Antibody Fv mutations against the universal stress protein of Aciditerrimonas ferrireducens

Target sequence: MFDRVVVGTDGSERARRAVDLAAEVARRFGAALELVTVVPERDAIGVVGASVAVADPTGSTALRKAAALEALEALAKELSGLEVRCHVESGSAAEGILKVAEAVGADCIVVGNRGMTGARRVLGSVPATVAHHAPCHVLVAKTDSD

Starting Fv, with heavy (HC) and light (LC) chains each numbered sequentially: VH: EVQLEQSGAELMKPGASVKISCKATGYNIKYGAIEWIKQRPGHSLEWIGEIIVLLDKKYYNEKVKGKVTFTADASSNTAYMQLSSLTSEDSAVYYCARNIRNQGYWGQGTTLTVSS VL: DIELTQSPATLSVTPGDSVSLSCRASQSIGRNLHWYQQKSHESPRLLIKYTSRSLSGIPSRFSGSGSGTDFTLSINSVETEDFGVYFCQQYHHNSYTFGGGTKLDIK

Modelled complex:
């Protein structure tokens, strides 16, 4: 059924449950797995005070992307027996996940039922947006700790 | 029907550069990776790398880093591989291929000969 | 890096013979191994993906088996069109690796 599965992760333990589900789906169907992390464009340091921290705002994004890629590659090594490729995008999480899915020709996208940024979030604009716009099947992983 | 048509054979001198083209028909190269593979006579297939055009992402085998550059022109539906600083070790047949994990569509190959 | 070792390097057979081609990975790759055929003066063609899944249009005499580190391509009753070189291939951690090939020759 599936040959190429995309899964988004922010690196949290909650997101790891979605990755583990996607990996199991990929193993069962003999699919390749595409890991995606989307980092924000904004440089948090550049917001504080009158400091001129915009000399290279793409440089700050590039550093966050490099760190995210290193984390994804470490995660990929833990996913034995799978063909895994890692993607780091910037901007909106839903848009980044959808763009990767289209670019690689995914036939399944796995997303968690909640986004995790900082403390607490209201459930689900990322999975809702992905499900609405996806070019393929979407699997919403239950990542709640209950 | 998916087809990949490569540019013709090249005879080059050491130190020169060459650009090999791979024109796709039957699909849009913005979607899915284009793979590049080298095959020297008497040797196995060697993966050179890939380009994912929509993401503007290029992945190179570490063995060819600095020698190879991938580009693409979405308007002509064509991918390119440039090899620089040619040596006799670069004499090979070069293939482009789409999604070699799945359908495995391959170009016909481009023979590159580097001789003094 | 994962290495794929194919054996034998050359296999000489008469049409109608049944043969098995071996591919061994330097570490476990699960079932993530693919088989290609390359006939003389042609580009490679994917035959079998994920150890044992034949692609559409591949003759049923081709079959694959194995897991972990040891994989086999079997050809039941070789036909004259089957002569050529067979490669195994895997993808792991941003790297495609091909085996050295087994040449299937007419005896």
């Amino acid at each position: 059924m599936f040959d190429r599965v995309v899964v988004g992760t922010d690196g949290s333990e909650r997101a790891r449950r979605a990755v583990d589900l996607a990996a199991e789906v990929a193993r069962r169907f003999g699919a390749a797995l595409e890991l995606v992390t989307v980092v924000p464009e904004r440089d948090a340091i550049g917001v504080v005070g009158a400091s001129v921290a915009v000399a290279d705002p793409t440089g700050s994004t590039a550093l966050r992307k490099a760190a995210a890629l290193e984390a994804l590659e470490a995660l990929a090594k833990e996913l034995s027996g799978l063909e895994v490729r890692c993607h780091v995008e910037s901007g909106s999480a839903a848009e980044g996940i959808l763009k990767v899915a289209e670019a690689v020709g995914a036939d399944c996208i796995v997303v968690g039922n909640r986004g995790m940024t900082g403390a607490r979030r209201v459930l689900g604009s990322v999975p809702a947006t992905v499900a609405h716009h996806a070019p393929c099947h979407v699997l919403v992983a239950k990542t709640d700790s209950d | 029907e998916v087809q990949l048509e490569q540019s013709g054979a090249e005879l080059m001198k050491p130190g020169a550069s060459v650009k090999i083209s791979c024109k796709a028909t039957g699909y849009n190269i913005k979607y899915g990776a284009i793979e590049w593979i080298k095959q020297r006579p008497g040797h196995s297939l060697e993966w050179i790398g890939e380009i994912i055009v929509l993401l503007d992402k290029k992945y190179y085998n570490e063995k060819v880093k600095g020698k190879v550059t991938f580009t693409a022109d979405a308007s002509s539906n064509t991918a390119y591989m440039q090899l620089s600083s040619l040596t006799s070790e670069d004499s090979a047949v070069y293939y482009c291929a789409r999604n070699i994990r799945n359908q495995g569509y391959w170009g016909q190959g481009t023979t590159l000969t580097v001789s003094s | 890096d994962i290495e794929l070792t194919q054996s034998p390097a050359t296999l000489s057979v008469t049409p109608g013979d049944s043969v098995s081609l071996s591919c061994r990975a330097s570490q476990s790759i699960g079932r993530n191994l693919h088989w290609y055929q390359q006939k003389s003066h042609e580009s490679p063609r994917l035959l079998i993906k994920y150890t044992s899944r034949s692609l559409s249009g591949i003759p049923s005499r081709f079959s694959g088996s194995g897991s972990g580190t040891d994989f086999t391509l079997s050809i039941n009753s070789v036909e004259t069109e089957d002569f050529g070189v067979y490669f195994c291939q895997q993808y792991h951690h941003n790297s495609y690796t091909f085996g050295g090939g087994t040449k299937l020759d007419i005896k």

All structures and binding effects described here are predicted by a model, and none is an experimental result.

1. HC L55→F ranks far worse than the starting design and is dropped. The leucine, in CDR-H2, rests against K99, V100 and A103 on a target helix. With phenylalanine the model cannot place the antibody reliably, so there are no new contacts to interpret. A rigid aromatic ring may fit poorly where the smaller, more flexible leucine sits.

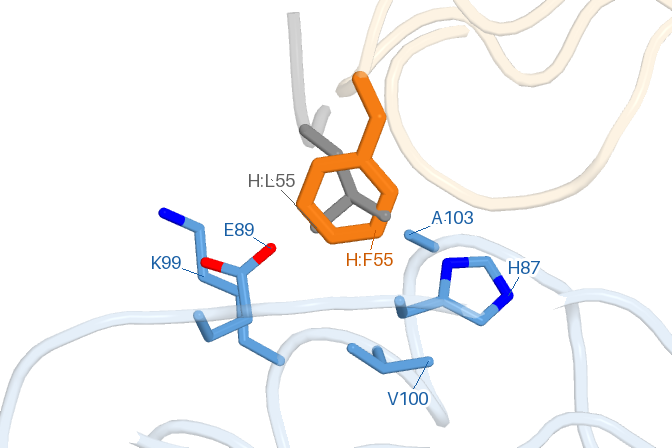
HC L55→F near target K99, V100 and A103, with the old side chain gray, the new one orange and target residues blue. In every panel, a dashed line is a polar contact in that particular model; the text follows the consensus of the predictions, so the two can differ.

2. With HC I52→R, the design is predicted to bind much more weakly, and the starting design stays. This CDR-H2 isoleucine makes a nonpolar contact with target A103, whereas arginine brings a positive charge near target R4 and R85. Repulsion is a likely cause, and a new salt bridge from HC R101 to target D3 does not make up the loss.

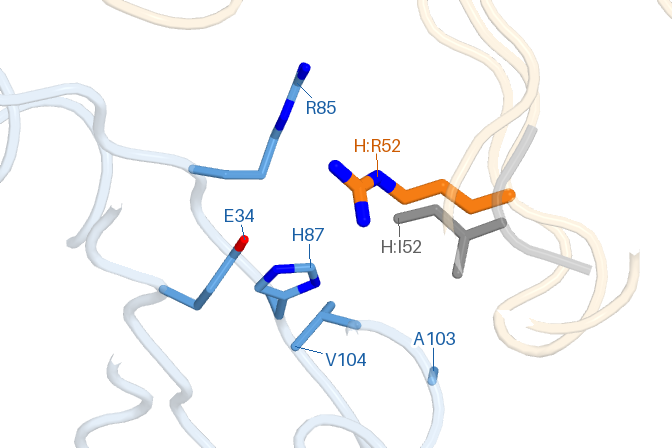
HC I52→R with target R85, H87, A103 and V104.

3. HC L54→G ranks better and becomes the best design so far. The CDR-H2 leucine lies against target K99, E102 and A103, while glycine only grazes K99 and A103. Lost contact does not explain a gain. Glycine may ease the loop's backbone geometry, or remove a greasy group poorly matched to charged neighbors.

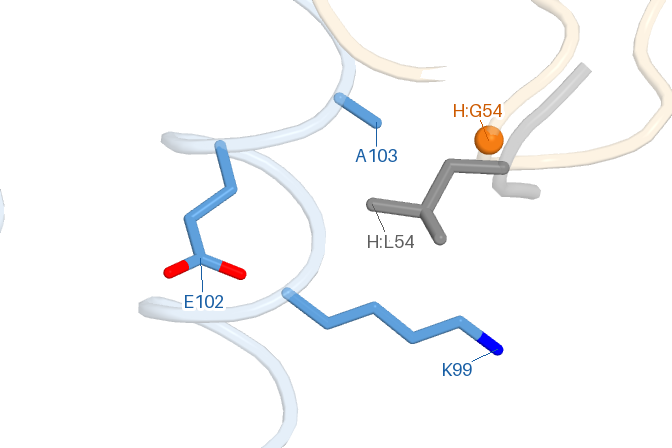
HC L54→G with target K99, E102 and A103.

4. HC L55→V + LC Y50→I + LC Y91→N ranks far worse than the best design so far and is discarded. The mutations shorten the side chain facing target K99, V100 and A103, remove the CDR-L2 tyrosine that hydrogen-bonds to the backbone of target R27, and take a CDR-L3 ring away from target E83. No trustworthy binding arrangement emerges, and the blame cannot be divided among the three.

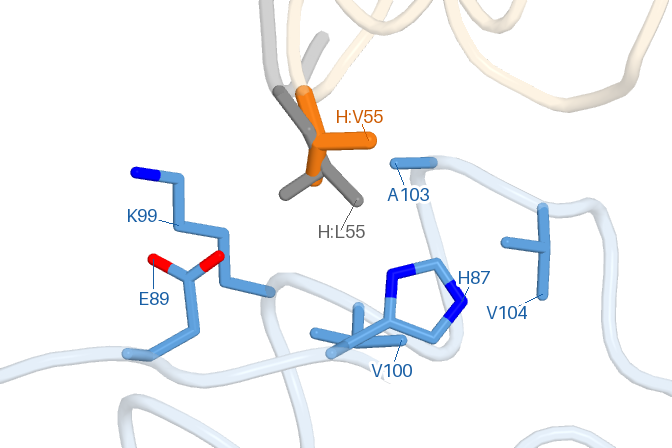
HC L55→V with target K99, V100, A103 and V104.

5. Predicted binding is weaker with LC G30→D, which is not kept. The CDR-L1 glycine has no lasting contact with the target. Aspartate reaches target G81 but finds no charged partner, and HC R101 no longer lies snugly against target E83. An unpaired carboxylate at the interface may cost more than the added contact returns.

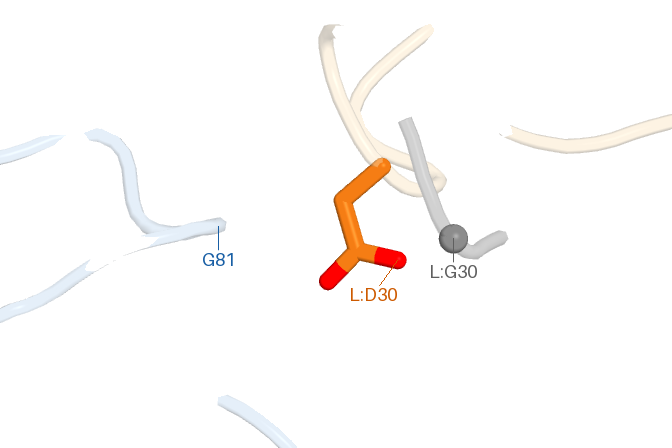
LC G30→D beside target G81.

6. LC R53→F leaves the ranking about level, so arginine stays. In CDR-L2, arginine touches target F29 and hydrogen-bonds to its backbone. Phenylalanine cannot form that bond but lays its ring against target F29 and G30, which suggests a roughly even trade of polar for nonpolar contact.

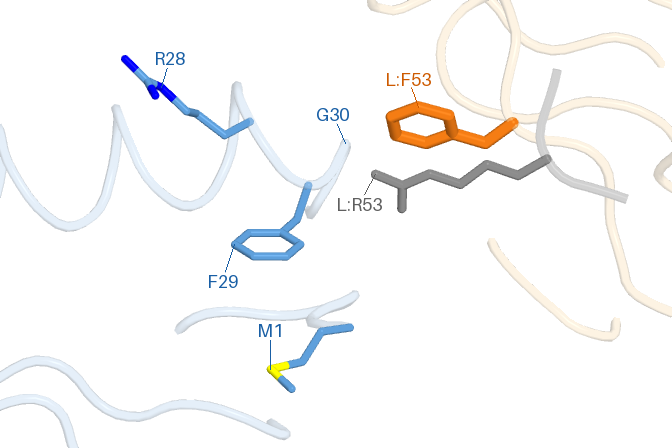
LC R53→F with target R28, F29 and G30.

7. HC G32→L + LC R53→K + LC Y96→G ranks worse and is set aside. The CDR-H1 glycine forms a backbone-to-backbone hydrogen bond with target A103, while leucine only brushes target A103, V104 and G105. Its bulk may prevent the close approach that bond needs. The lysine keeps the hydrogen bond to the target F29 backbone, but glycine in CDR-L3 gives up the tyrosine's bond to target E83. HC R101 and LC Y50 also lose bonds to the target backbone, and although others form elsewhere, no single mutation can be held responsible.

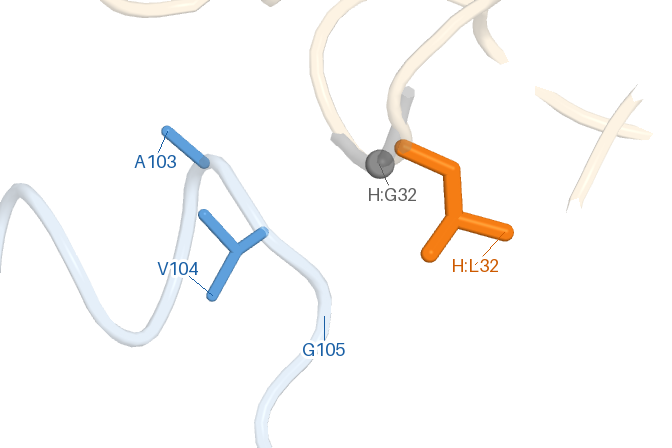
HC G32→L with target A103, V104 and G105.

8. HC Y31→R is predicted to bind more tightly and is carried forward alongside HC L54→G. The CDR-H1 tyrosine simply leans on target E102. Arginine preserves that contact with its long side chain and adds a salt bridge to the same glutamate. Charge complementarity with this helix is the likely source of the gain.

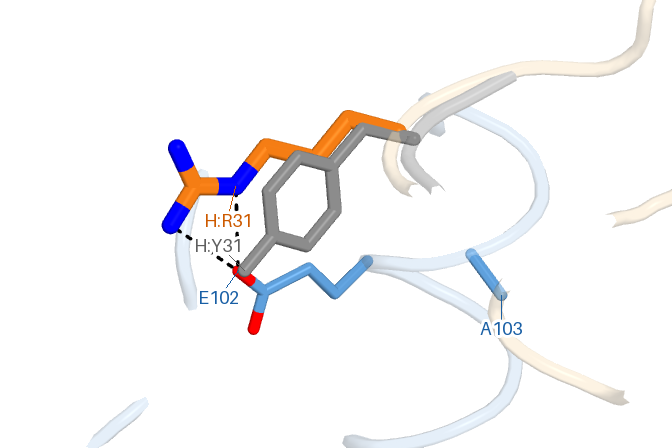
HC Y31→R with target E102 and A103.

9. The combination HC K57→R + HC R101→W + HC N102→Y ranks worse, leaving the step 8 design in place. In CDR-H2, the new arginine keeps the salt bridge to target E89 and adds a hydrogen bond to target H87. In CDR-H3, tryptophan still hydrogen-bonds to target E83 but loses the arginine's salt bridge there, along with its bonds to the backbone of target D3 and G30. The tyrosine touches target D3 without the asparagine's hydrogen bond. Aromatic bulk seems a poor substitute for this polar network, though the mutations are not separated.

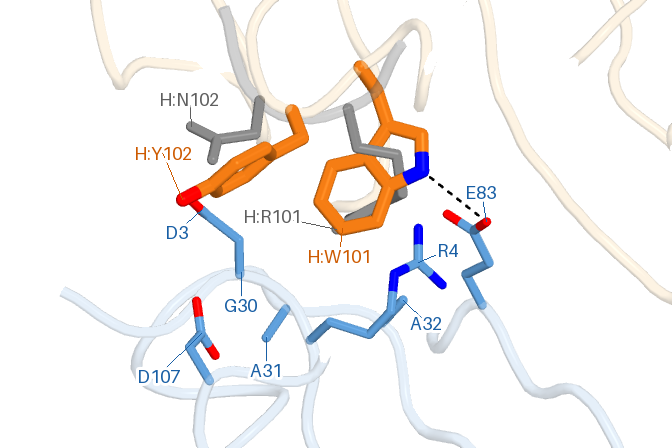
HC R101→W + HC N102→Y with target D3, R4, G30, A32 and E83.

10. For HC R31→D + LC K49→M + LC Y96→L, predicted binding is far weaker, and none is retained. Aspartate replaces the salt bridge to target E102 with a negative side chain that hardly reaches it. Methionine at the framework position removes the lysine's salt bridge to target D3. Neither LC Y96 nor its replacement holds a stable contact in this background. The lost charge pairs are a plausible explanation, with their individual shares unknown.

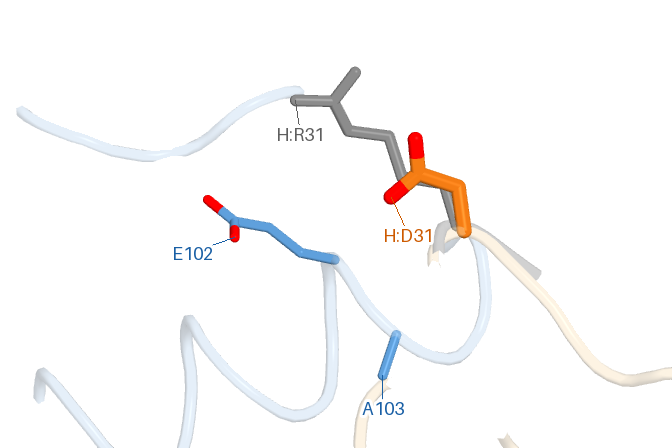
HC R31→D with target E102 and A103.

11. HC R101→M + LC Y50→M + LC N94→S ranks worse and is not adopted. The CDR-H3 methionine makes only glancing contact with target E83, in place of the arginine's salt bridge, backbone hydrogen bonds and fit against target A31 and A32. The CDR-L2 methionine still meets target G30 but loses the bond to the R27 backbone. LC position 94 is marginal with either side chain. Lost polar contacts probably matter most, but this step cannot say which.

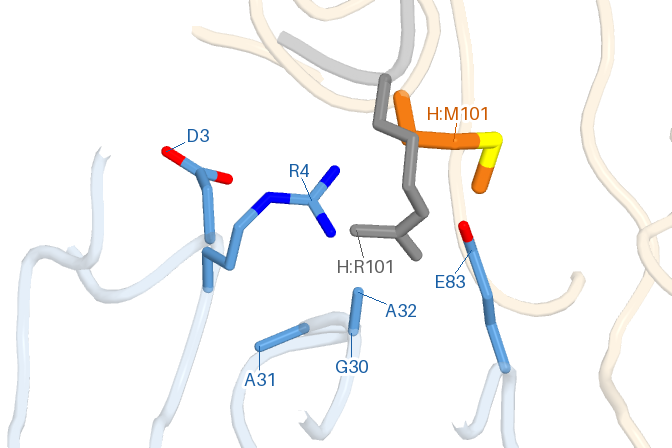
HC R101→M with target D3, G30, A31, A32 and E83.

12. LC G30→D, this time made on the step 8 design, ranks worse and is dropped. As in step 5, aspartate turns little or no contact into a firmer one with target G81. Meanwhile HC R101 loses its bond to the target D3 backbone and its contact with target A31. In both backgrounds the aspartate coincides with a looser fit of HC R101, so part of its cost may be indirect.

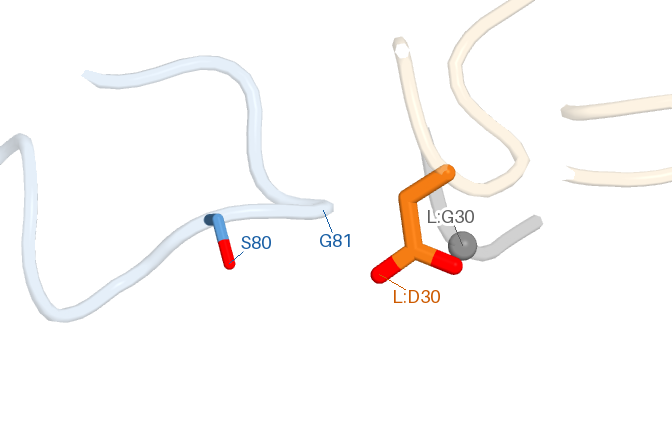
LC G30→D with target S80 and G81.

13. HC K30→N makes no clear difference to predicted binding, and the best design so far is unchanged. Lysine and asparagine both sit at the fringe of the interface in CDR-H1, scarcely reaching target E102 and A103. The lysine forms no salt bridge, so removing its charge appears to cost little.

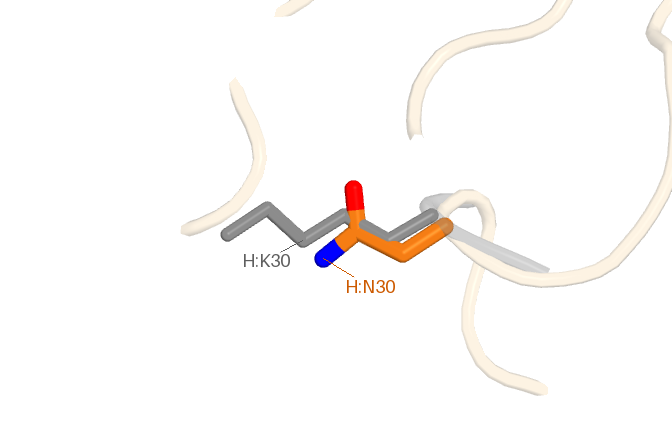
HC K30→N, with no target residue near enough to be drawn.

14. With LC N32→T the design ranks about the same, and the mutation is not taken up at this step. The CDR-L1 asparagine contacts target E83, and threonine, with its methyl group, extends the contact to target L82. However, HC R101 loses its bonds to the backbone of target D3 and G30 and sits near the positive target R4 and R85. These effects may cancel.

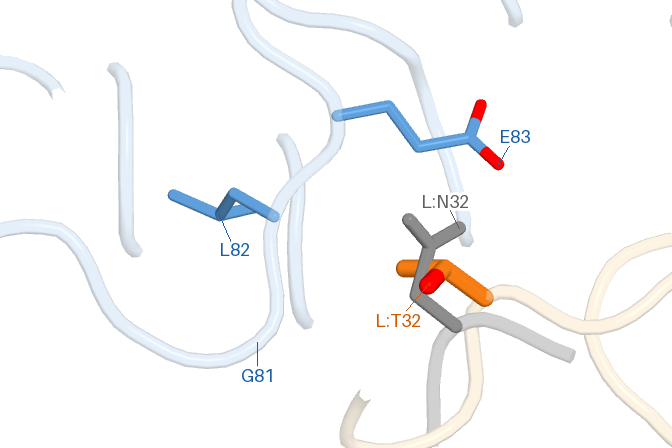
LC N32→T with target G81, L82 and E83.

15. LC Y50→M is predicted to bind more weakly, so tyrosine remains. Methionine keeps the contact with target G30 but neither rests against target R27 nor hydrogen-bonds to its backbone. HC K57 also swaps its salt bridge with target E89 for a hydrogen bond to H87. This isolates one mutation from step 11 and suggests that the tyrosine's ring and hydroxyl suit the end of this target helix.

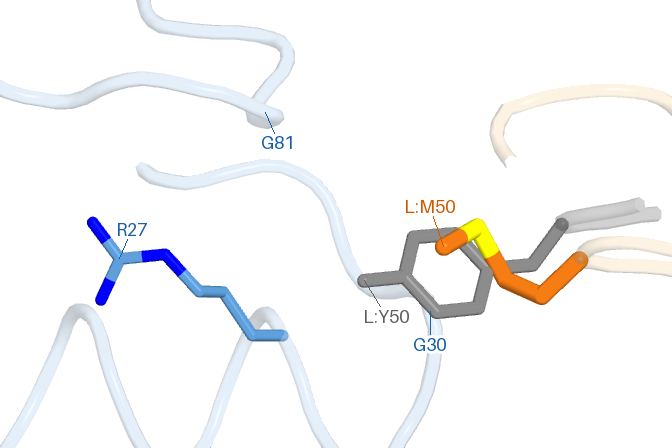
LC Y50→M with target R27, G30 and G81.

16. HC K30→N + HC N99→D + LC N32→T ranks better, and all three enter the best design so far. HC N30 remains peripheral, and LC T32 again meets target L82 and E83. In CDR-H3, the asparagine that skims target R4 becomes an aspartate near target D3, a pairing expected to repel. Since the other two mutations are neutral alone, the gain may come from the aspartate or from the combination, but HC N99→D is not tested by itself. HC I52 gains contact with target R85, while HC K57 trades target E89 for H87. The contacts offer no clear explanation.

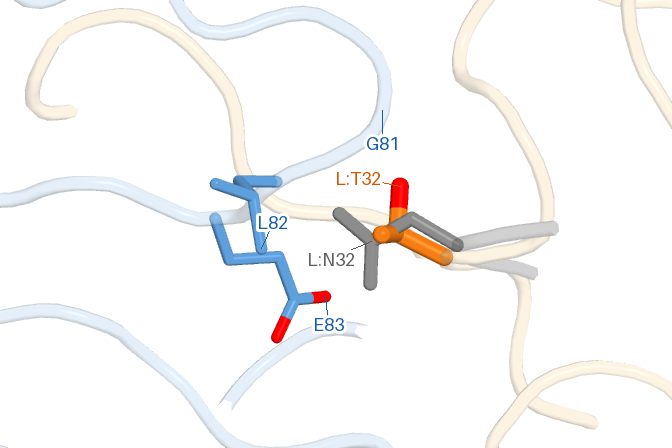
LC N32→T with target G81, L82 and E83.

17. LC R53→K leaves predicted binding essentially unchanged, and arginine is kept. The arginine hydrogen-bonds to the backbone of target R28 and F29 and lies against F29, whereas lysine keeps only the bond to F29. Together with step 6, this suggests a tolerant position.

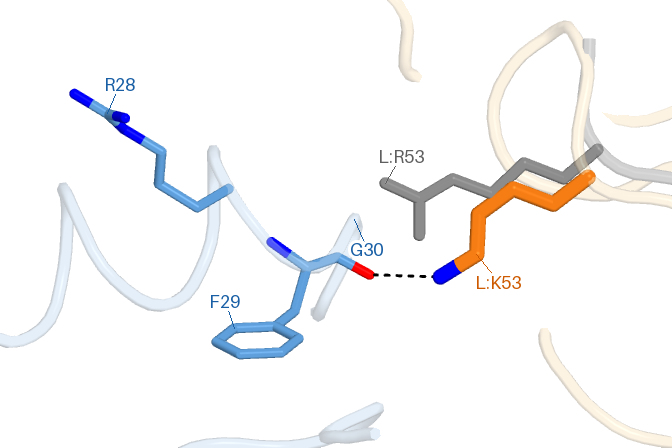
LC R53→K with target R28, F29 and G30.

The best design overall comes from step 16 and carries HC K30→N + HC Y31→R + HC L54→G + HC N99→D + LC N32→T. It ranks far better than the starting design, and its interface is modelled with confidence.

Final Fv: VH: EVQLEQSGAELMKPGASVKISCKATGYNINRGAIEWIKQRPGHSLEWIGEIIVGLDKKYYNEKVKGKVTFTADASSNTAYMQLSSLTSEDSAVYYCARDIRNQGYWGQGTTLTVSS VL: DIELTQSPATLSVTPGDSVSLSCRASQSIGRTLHWYQQKSHESPRLLIKYTSRSLSGIPSRFSGSGSGTDFTLSINSVETEDFGVYFCQQYHHNSYTFGGGTKLDIK

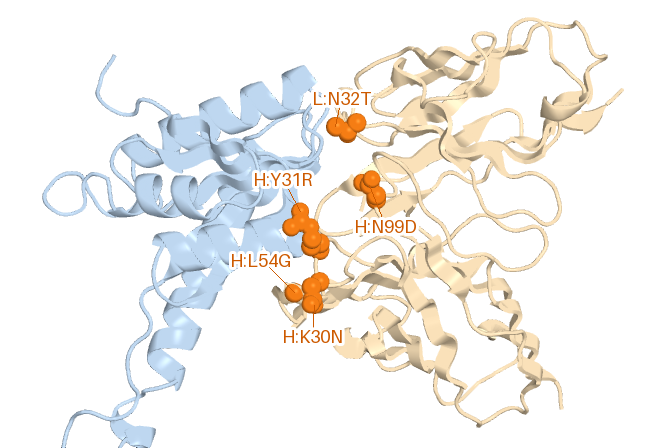
The final complex, with the target pale blue, the Fv pale orange and side chains that differ from the start as orange spheres.

Along the target helix from K99 to V104, the predictions favor arginine at HC 31 to pair with E102, and the aliphatic HC I52 and HC L55 against the nonpolar patch around A103. Glycine is preferred to leucine at HC 54, and HC G32 supplies a close backbone hydrogen bond to target A103. On the neighboring target strand, HC E50 pairs with R85, though it is never varied, and HC K57 reaches H87 or E89.

Around target D3 and E83, the predictions favor a positive side chain that can donate hydrogen bonds. HC R101 forms salt bridges to both in the final design, and the combinations that replace it with tryptophan or methionine rank worse. LC T32, LC H34 and LC Y91 also gather around target E83, and LC Y50 contributes its hydrogen bond to the target R27 backbone. HC 30 and LC 53 tolerate the substitutions tried, while HC D99 is supported only as part of its combination.

The predictions argue against phenylalanine at HC 55, arginine at HC 52 near target R4 and R85, aspartate at LC 30 and methionine at LC 50. Less certainly, because the evidence comes from combined mutations, they also disfavor bulk at HC 32 and giving up the salt bridges to target E102, E83 and D3.